Side chains at the interface of a minibinder and a TF-B3 domain-containing protein

The target was a TF-B3 domain-containing protein from lamiids, or possibly one domain of it: MKKVYFYHFIRPKDQEDNLIECDAPMGPPYHRILIEIRDVHPPPMLNPVDPWKIKKTLSQDEIETGKIVVSFNDAFEYIFRYWNFWMAKHVVLLRHRVSVVLWDVTYARNPKKHQGNGIYFQIALGDDFGLTCMELMRESNWKEGDYIGLYWDPVKSHVCVKVFVEGLN

The starting design was a minibinder of 69 residues: MPIIEIWVEDEDRVRYIAQLVEMQARKTGSEYEMREYYEERDGKLKFVIEVPLYDPETGEEATVYIKVQ

This is the structural model for those sequences.
């Protein structure tokens, strides 16, 4: 059976084991062999040396649509695991746009903030996710072939993005 | 056949977990069904989503039940 990932809405394994050992009231049993539960309680601290766990080369379609595609696994592993249930429910279950604050930190001495109705997460084709940020892409002249990184800052509750390598023309 | 029960605090969380199971099944090529119903527990109606899973590559089966506590 292929793995199914569950996040912070399900009790962490160590908390579950403690309840068994202490003879405390418990939820019903389940098979962990067929389900991988990532322990996200408390959420892992951001690694300040290397927070850039999502890296990709921008495609022409991403530039034309103004939408960075974030894979299903990357979105859940590195973004939604830090979100409260309300935000996660709205983007995943209700398939709504969820507006976010976005910081372009390519130039550390001149970071640029983007926010408003044009900066949002939404589910995309194939159950991946899209981060719409057309304003950023146009103002910063992002292009096909640019190698970028992004991460969610759980303390400041915003997305950071950076261009590591500009694409060739 | 393995039976997997996942208990969560409310209907919204049941639906969210079921959505994750469905999305991951699609990503991994598992076949699945989504069955919604209420079952009576201690005089109350409790929401359930039942997700039979089948992996056509291995022939493995499992059923996931996602229930309101």
């Amino acid at each position: 059976m292929k793995k199914v990932y569950f996040y912070h809405f399900i009790r962490p394994k160590d908390q579950e084991d403690n309840l068994i050992e202490c003879d405390a009231p418990m939820g019903p049993p389940y098979h962990r062999i067929l389900i991988e539960i990532r322990d996200v309680h408390p959420p892992p601290m951001l690694n300040p040396v290397d927070p850039w766990k999502i890296k990709k080369t921008l495609s022409q379609d991403e530039i034309e649509t103004g939408k960075i595609v974030v894979s299903f696994n990357d979105a859940f592993e590195y973004i939604f695991r830090y979100w409260n249930f309300w935000m996660a429910k709205h983007v995943v279950l209700l398939r709504h746009r969820v507006s976010v604050v976005l910081w372009d930190v390519t130039y550390a001495r001149n970071p640029k903030k983007h926010q408003g109705n044009g900066i949002y997460f939404q589910i995309a084709l194939g159950d991946d996710f899209g981060l719409t940020c057309m304003e950023l892409m146009r103002e910063s002249n992002w292009k096909e072939g640019d190698y970028i990184g992004l991460y969610w800052d759980p303390v400041k509750s915003h997305v950071c993005v950076k261009v590591f390598v500009e694409g060739l023309n | 056949m393995p039976i997997i029960e996942i208990w969560v605090e409310d209907e919204d969380r049941v639906r969210y977990i079921a959505q994750l199971v469905e999305m991951q099944a699609r990503k991994t090529g598992s076949e699945y069904e989504m069955r919604e119903y209420y079952e009576e527990r201690d005089g109350k109606l409790k929401f359930v989503i039942e997700v039979p899973l089948y992996d056509p590559e291995t022939g493995e089966e499992a059923t996931v039940y996602i229930k309101v506590q």

The binder met the target through its first helix. At one end, binder Asp12, Arg13, Arg15 and Tyr16 faced a helical patch made of target Phe85, Ala88, Lys89, Val92 and Leu93. Midway along, binder Leu20 rested on target Phe76. Farther on, binder Met23, Arg26 and Lys27 met an aromatic and acidic cluster of target Phe72, Asp127, Asp128 and Phe129. The helix also touched the target's N-terminal stretch, including Lys2 and Phe9.

Every structure and every effect on binding described here came from computation, and none was measured in an experiment. Each step mutated the working design, meaning the best binder up to that point, and was compared with it.

1. The first step put leucine in place of Glu60, a residue on the binder's fourth strand with no steady target contact. The mutation was predicted to be harmless but brought no gain, so the starting design remained the working design. The binder shifted on the target, yet leucine found no lasting partner either, which may be why losing the charge mattered little.

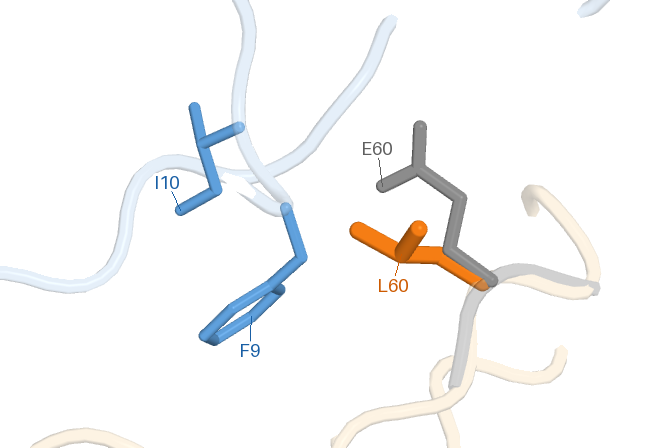
Leucine (orange) in place of binder Glu60 (gray), with target Phe9 and Ile10 in blue. Here and below, any dashes link polar atoms that lie close in one sampled model; a bond that most other predictions lack is treated as absent in the text.

2. Two helix mutations came together, phenylalanine in place of Asp12 and glutamine in place of Tyr16. Asp12 had touched target Phe85 and formed a salt bridge with target Lys89, while Tyr16 had lain against target Phe9, Phe85, Ala88, Lys89 and Val92. The predicted effect was strongly negative, and both were dropped. The variant could not be placed reliably on the target. Losing a charge pair and a well-packed ring was a plausible cause, though their shares could not be separated.

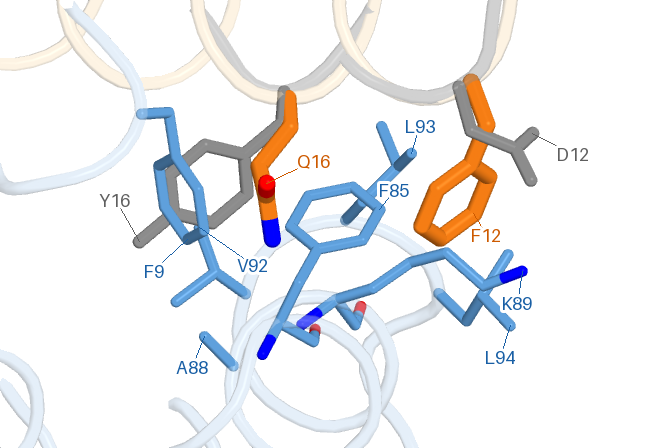
Phenylalanine in place of Asp12 and glutamine in place of Tyr16, with target Phe85, Ala88, Lys89 and Val92.

3. This step put glutamate in place of Ile6, on the first strand, and glycine in place of Arg26, on the helix. Ile6 had no regular partner, whereas Arg26 had formed a salt bridge with target Asp127. The predicted effect was neutral, and the working design stood. The binder moved, and neither new residue held a contact, suggesting that this salt bridge was dispensable here.

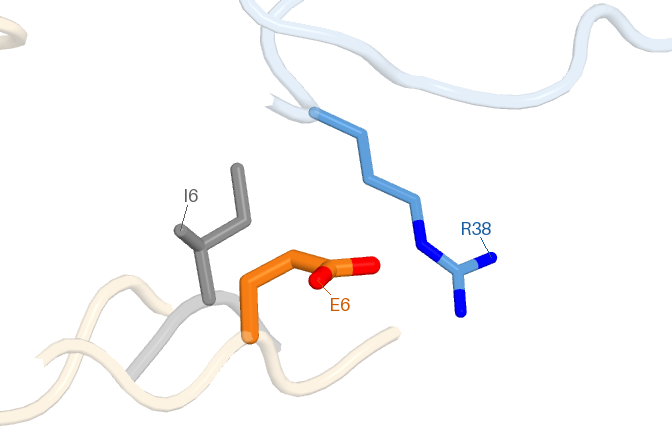
Glutamate in place of Ile6, with target Arg38.

4. Tyrosine in place of Arg13 was paired with proline in place of Thr28. The old residues, at opposite ends of the helix, had touched target Phe85 and Lys2, respectively. The pair was predicted to be harmful and was set aside. No dependable complex emerged. Proline lacks a backbone amide hydrogen and may have disturbed the helix end, but losing arginine could also have contributed.

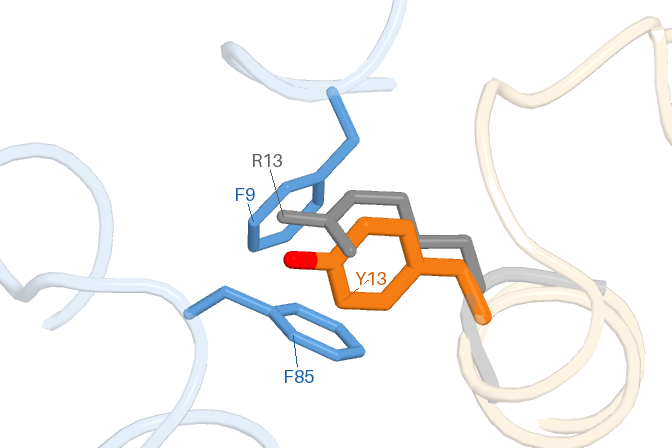
Tyrosine in place of Arg13, with target Phe9 and Phe85.

5. Next came asparagine in place of Thr28, the helix residue that had leaned on target Lys2. This was predicted to be helpful, and the variant became the working design. Asn28 kept the packing and added a backbone hydrogen bond to target Lys2. Asparagine often suits the end of a helix, and it may have allowed a better geometry for that bond.

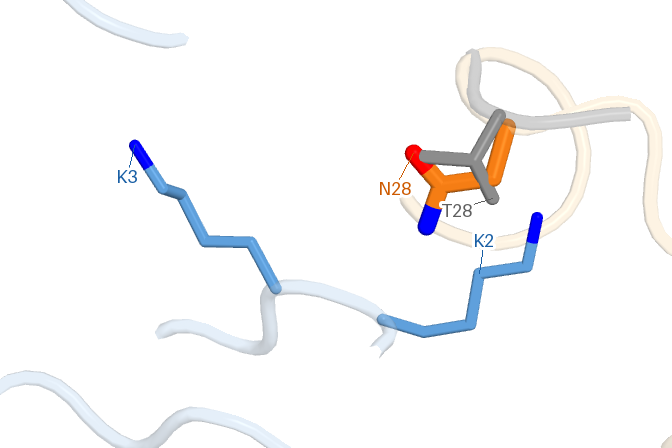
Asparagine in place of Thr28, with target Lys2 and Lys3.

6. The helix then received asparagine in place of Gln19 and valine in place of Asn28. Gln19 had touched target Leu93, and Asn28 had packed against and hydrogen-bonded to target Lys2. The combination was predicted to be very harmful and was not kept. Its position on the target was uncertain. The shorter residue 19 might have fallen short of its partner, or valine might have upset the backbone bond at 28.

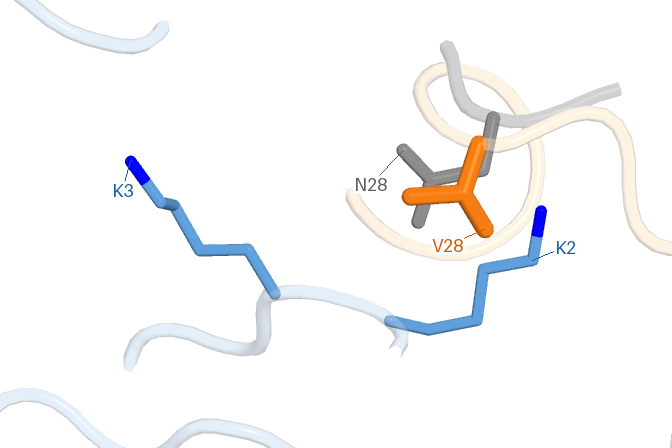
Valine in place of Asn28, with target Lys2 and Lys3.

7. Valine in place of Ile17 came with leucine in place of Lys27, both on the helix. Ile17 had contacted target Phe6 and Phe9. Lys27 had lain along target Phe72 and Asp127, with a hydrogen bond to the backbone of target Gly126 and a salt bridge to target Asp128. A large negative effect was predicted, and neither mutation was retained. No trustworthy arrangement was found. Leucine could supply neither of lysine's polar interactions, a likely cost, although it was not tested alone.

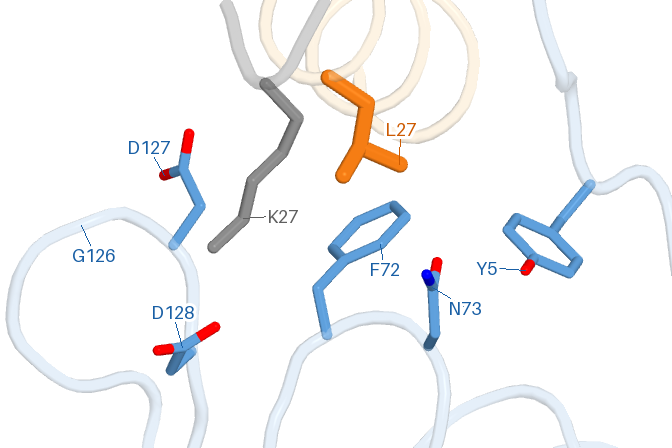
Leucine in place of Lys27, with target Phe72, Gly126, Asp127 and Asp128.

8. This step combined aspartate in place of Glu5 with valine in place of Arg13. From the first strand, Glu5 had only grazed target Pro28, Pro29 and Tyr30, while Arg13 had rested on target Phe9 and Phe85. The predicted effect was negative, leaving the working design unchanged. In a shifted complex, Asp5 had no steady partner and Val13 reached only target Phe85. Valine's shorter reach may have contributed.

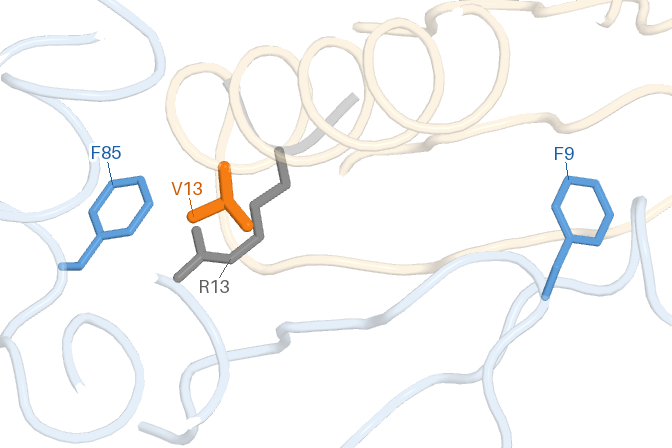
Valine in place of Arg13, with target Phe9 and Phe85.

9. Alanine went in place of Glu5, which had brushed target Pro28, Pro29 and Tyr30. The mutation was predicted to be harmless, but it offered no advantage and was not adopted. Ala5 made no lasting contact, while elsewhere binder Val21 came to rest on target Ile35. The glutamate's faint contacts apparently counted for little.

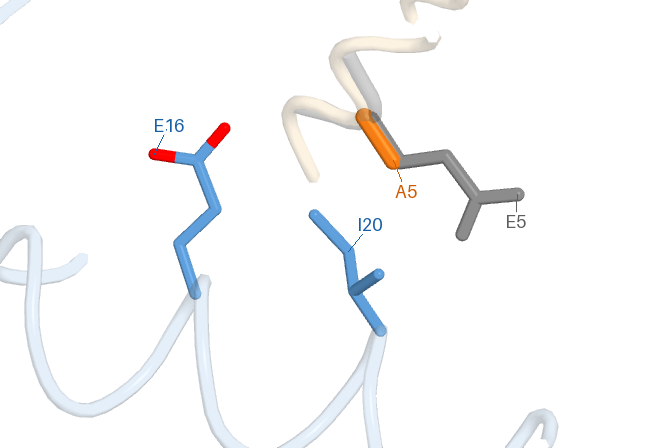
Alanine in place of Glu5, with target Glu16 and Ile20.

10. Tryptophan in place of Ile17 was combined with glutamate in place of Arg26. Ile17 had sat against target Phe6 and Phe9, and Arg26 had paired with target Asp127. Together they were predicted to be very harmful, and both were discarded. The binder had no reliable placement. Tryptophan may have crowded the target's rings, and glutamate may have been repelled by target Asp127, a penalty that glycine in step 3 would have escaped.

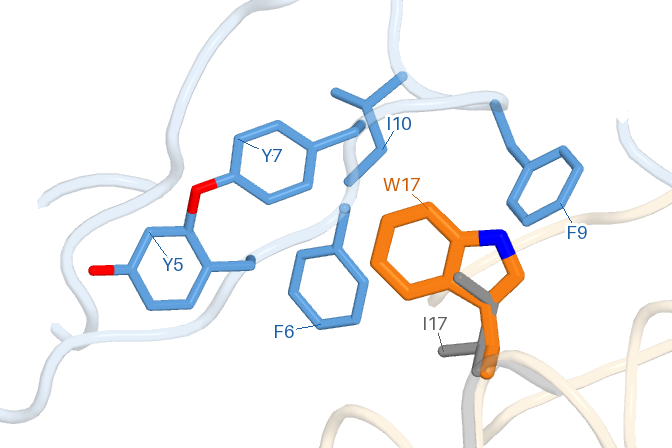
Tryptophan in place of Ile17, with target Tyr5, Phe6, Tyr7 and Phe9.

11. The next variant had methionine in place of Ile6 and arginine in place of Leu20. In the working design, Ile6 touched target Phe6, and Leu20 touched target Phe76. The predicted effect was strongly negative, so neither was carried forward. The modelled complex was too uncertain to read. Burying a charge against an aromatic patch was a likely cost, though methionine could not be cleared of a role.

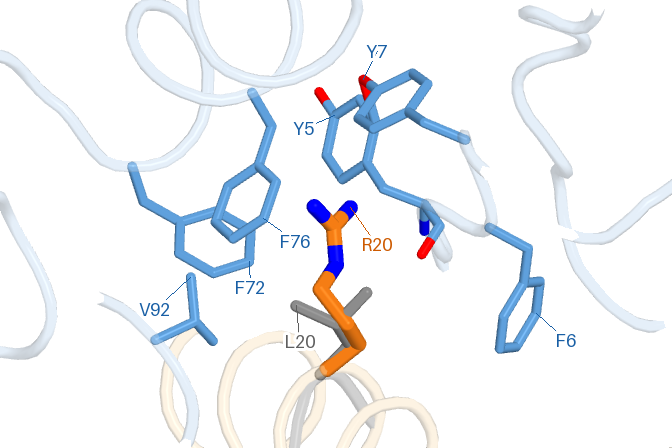
Arginine in place of Leu20, with target Phe72, Phe76 and Val92.

12. Isoleucine went in place of Glu60, which now made glancing contact with target Met1. This was predicted to be very harmful, and the glutamate stayed. No convincing bound structure resulted. Leucine had been tolerated here in step 1, albeit in the starting design, and the contacts did not explain the difference.

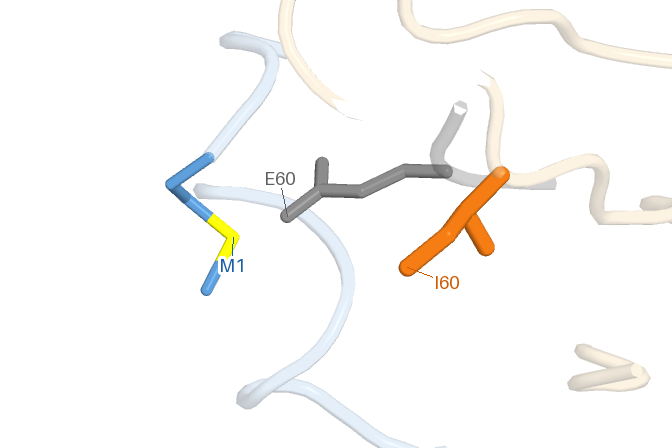
Isoleucine in place of Glu60, with target Met1.

13. A single mutation put leucine in place of Arg13, which had lain against target Phe9 and Phe85. Its predicted effect was large and negative, and it was rejected. The variant's contacts could not be assigned with confidence. Arginine's long chain and flat, charged tip may have suited the aromatic rings in a way that hydrophobicity alone could not, consistent with the tyrosine and valine variants in steps 4 and 8.

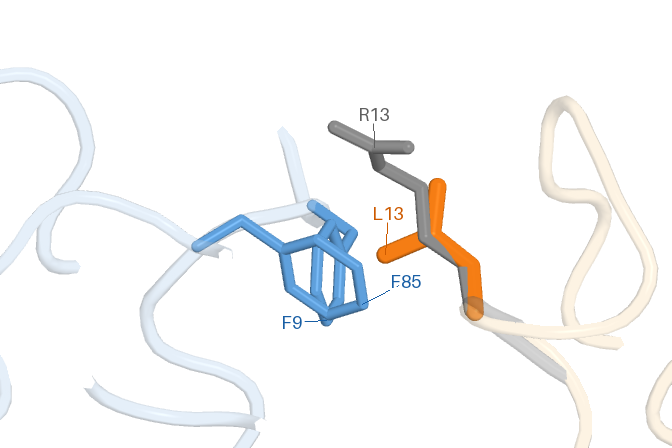
Leucine in place of Arg13, with target Phe9 and Phe85.

14. In the middle of the helix, histidine went in place of Ile17 and valine in place of Leu20. Ile17 had touched target Phe6 and Phe9, and Leu20 target Phe76. The pair was predicted to be very helpful, and both entered the working design. The binder repositioned, with Val20 still on target Phe76 and His17 lacking a steady partner. A smaller hydrophobe at 20 and release of the contacts at 17 may have let the helix settle better, but neither mutation could be credited alone.

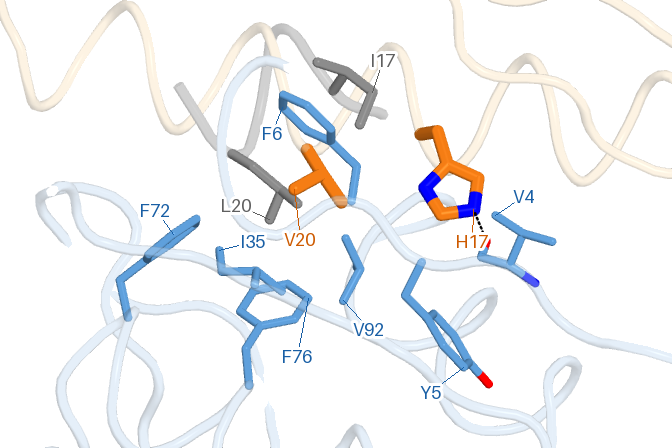
Histidine in place of Ile17 and valine in place of Leu20, with target Phe6, Phe72, Phe76 and Val92.

15. Glycine went in place of Tyr16, whose ring had nestled among target Phe85, Ala88, Lys89 and Val92. The predicted effect was strongly negative, and tyrosine was retained. The binder lost any well-defined placement. Glycine removed the whole side chain and tends to loosen helices, so both packing and helix stability probably suffered. This agreed with step 2, where the ring was also lost.

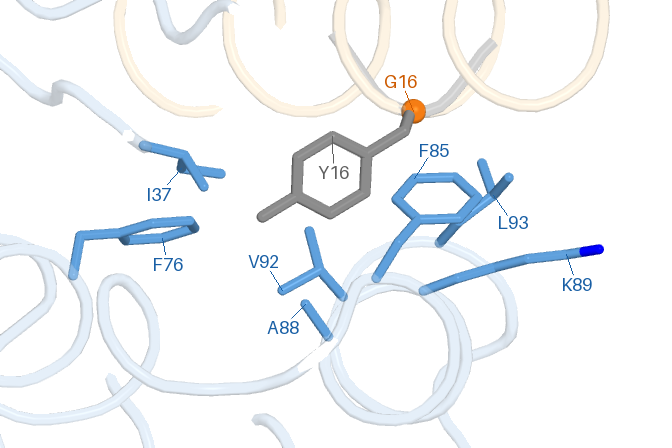
Glycine in place of Tyr16, with target Phe85, Ala88, Lys89 and Val92.

16. Leucine in place of Ile3 accompanied phenylalanine in place of Lys27. Ile3, on the first strand, had no consistent contact, while Lys27 still engaged target Phe72, Gly126, Asp127 and Asp128. The mutations were predicted to be very harmful and were left behind. No credible complex was obtained. As in step 7, a nonpolar residue at 27 could not replace lysine's hydrogen bond and salt bridge, a likely explanation that the second mutation left unproven.

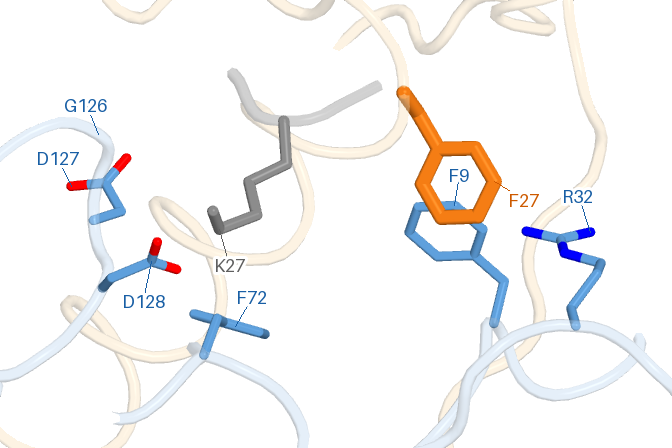
Phenylalanine in place of Lys27, with target Phe72, Gly126, Asp127 and Asp128.

17. This step put isoleucine in place of Glu5, on the first strand, and lysine in place of Met34, on the second. Neither old residue had a steady target contact in the working design. The predicted effect was positive, and both were kept. The binder shifted, and Ile5 packed against target Leu34 and Glu36 and formed backbone-to-backbone hydrogen bonds with target Ile35 and Ile37. Binder Ile3 gained similar bonds with target Ile33 and Ile35 and also touched target Leu34. Isoleucine favors strand geometry and may have promoted this pairing. Binder Lys34 found no partner, though an indirect role remained possible.

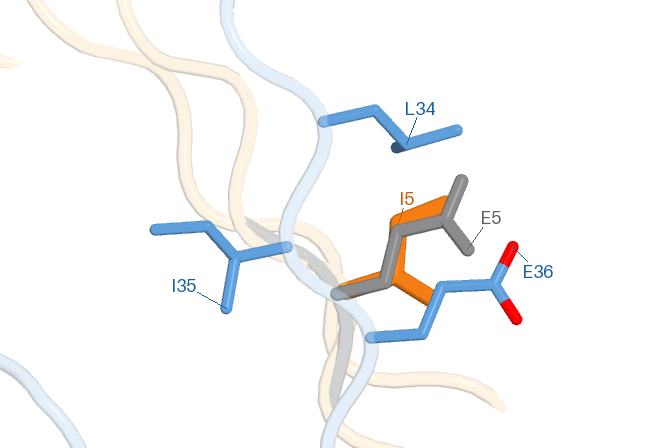
Isoleucine in place of Glu5, with target Leu34, Ile35 and Glu36.

The design from step 17 was the best overall and was predicted to bind far better than the start. It carried Ile5, His17, Val20, Asn28 and Lys34, giving this sequence: MPIIIIWVEDEDRVRYHAQVVEMQARKNGSEYEKREYYEERDGKLKFVIEVPLYDPETGEEATVYIKVQ

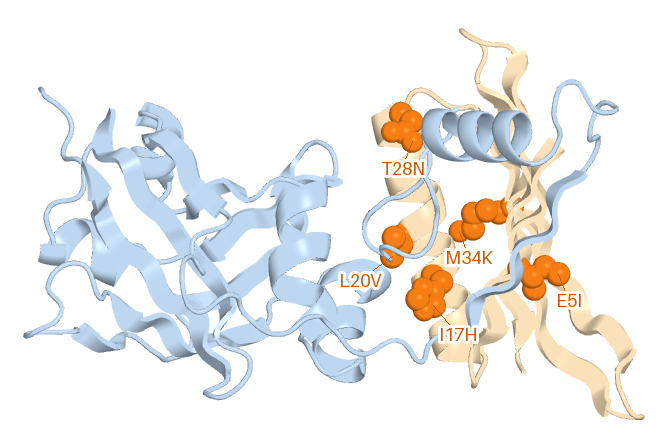
The whole final complex, with the target in pale blue, the binder in pale orange and side chains that differ from the start as orange spheres.

The final interface was modelled with confidence. The binder's first strand ran alongside target residues 33 to 39, with binder Trp7 extending the backbone pairing to target Ile37 and Asp39. Binder His17 now hydrogen-bonded to target Tyr7 and Asp39, and binder Glu60 and its neighbors gathered around target Met1. Binder Asn28 no longer made a steady contact.

For this target, the predictions favored a helix spanning the aromatic surface, together with a paired strand. On the binder's helix, they favored tyrosine at 16 and arginine at 13 against target Phe85, beside an acidic residue 12 facing target Lys89. They also favored a small hydrophobe at 20 with histidine at 17, lysine at 27 to reach target Gly126 and Asp128, and asparagine at 28. On the binder's strand, the favored design had isoleucines at 3 and 5 against target Leu34. Apart from positions 13, 16 and 28, these preferences rested on paired mutations and modelled contacts. The binder changes to avoid were removing the ring at 16, replacing Arg13 with a hydrophobe and putting isoleucine at 60. Less certainly, the predictions also disfavored tryptophan at 17, a charge at 20, an acid at 26, a nonpolar residue at 27, and proline or valine at 28.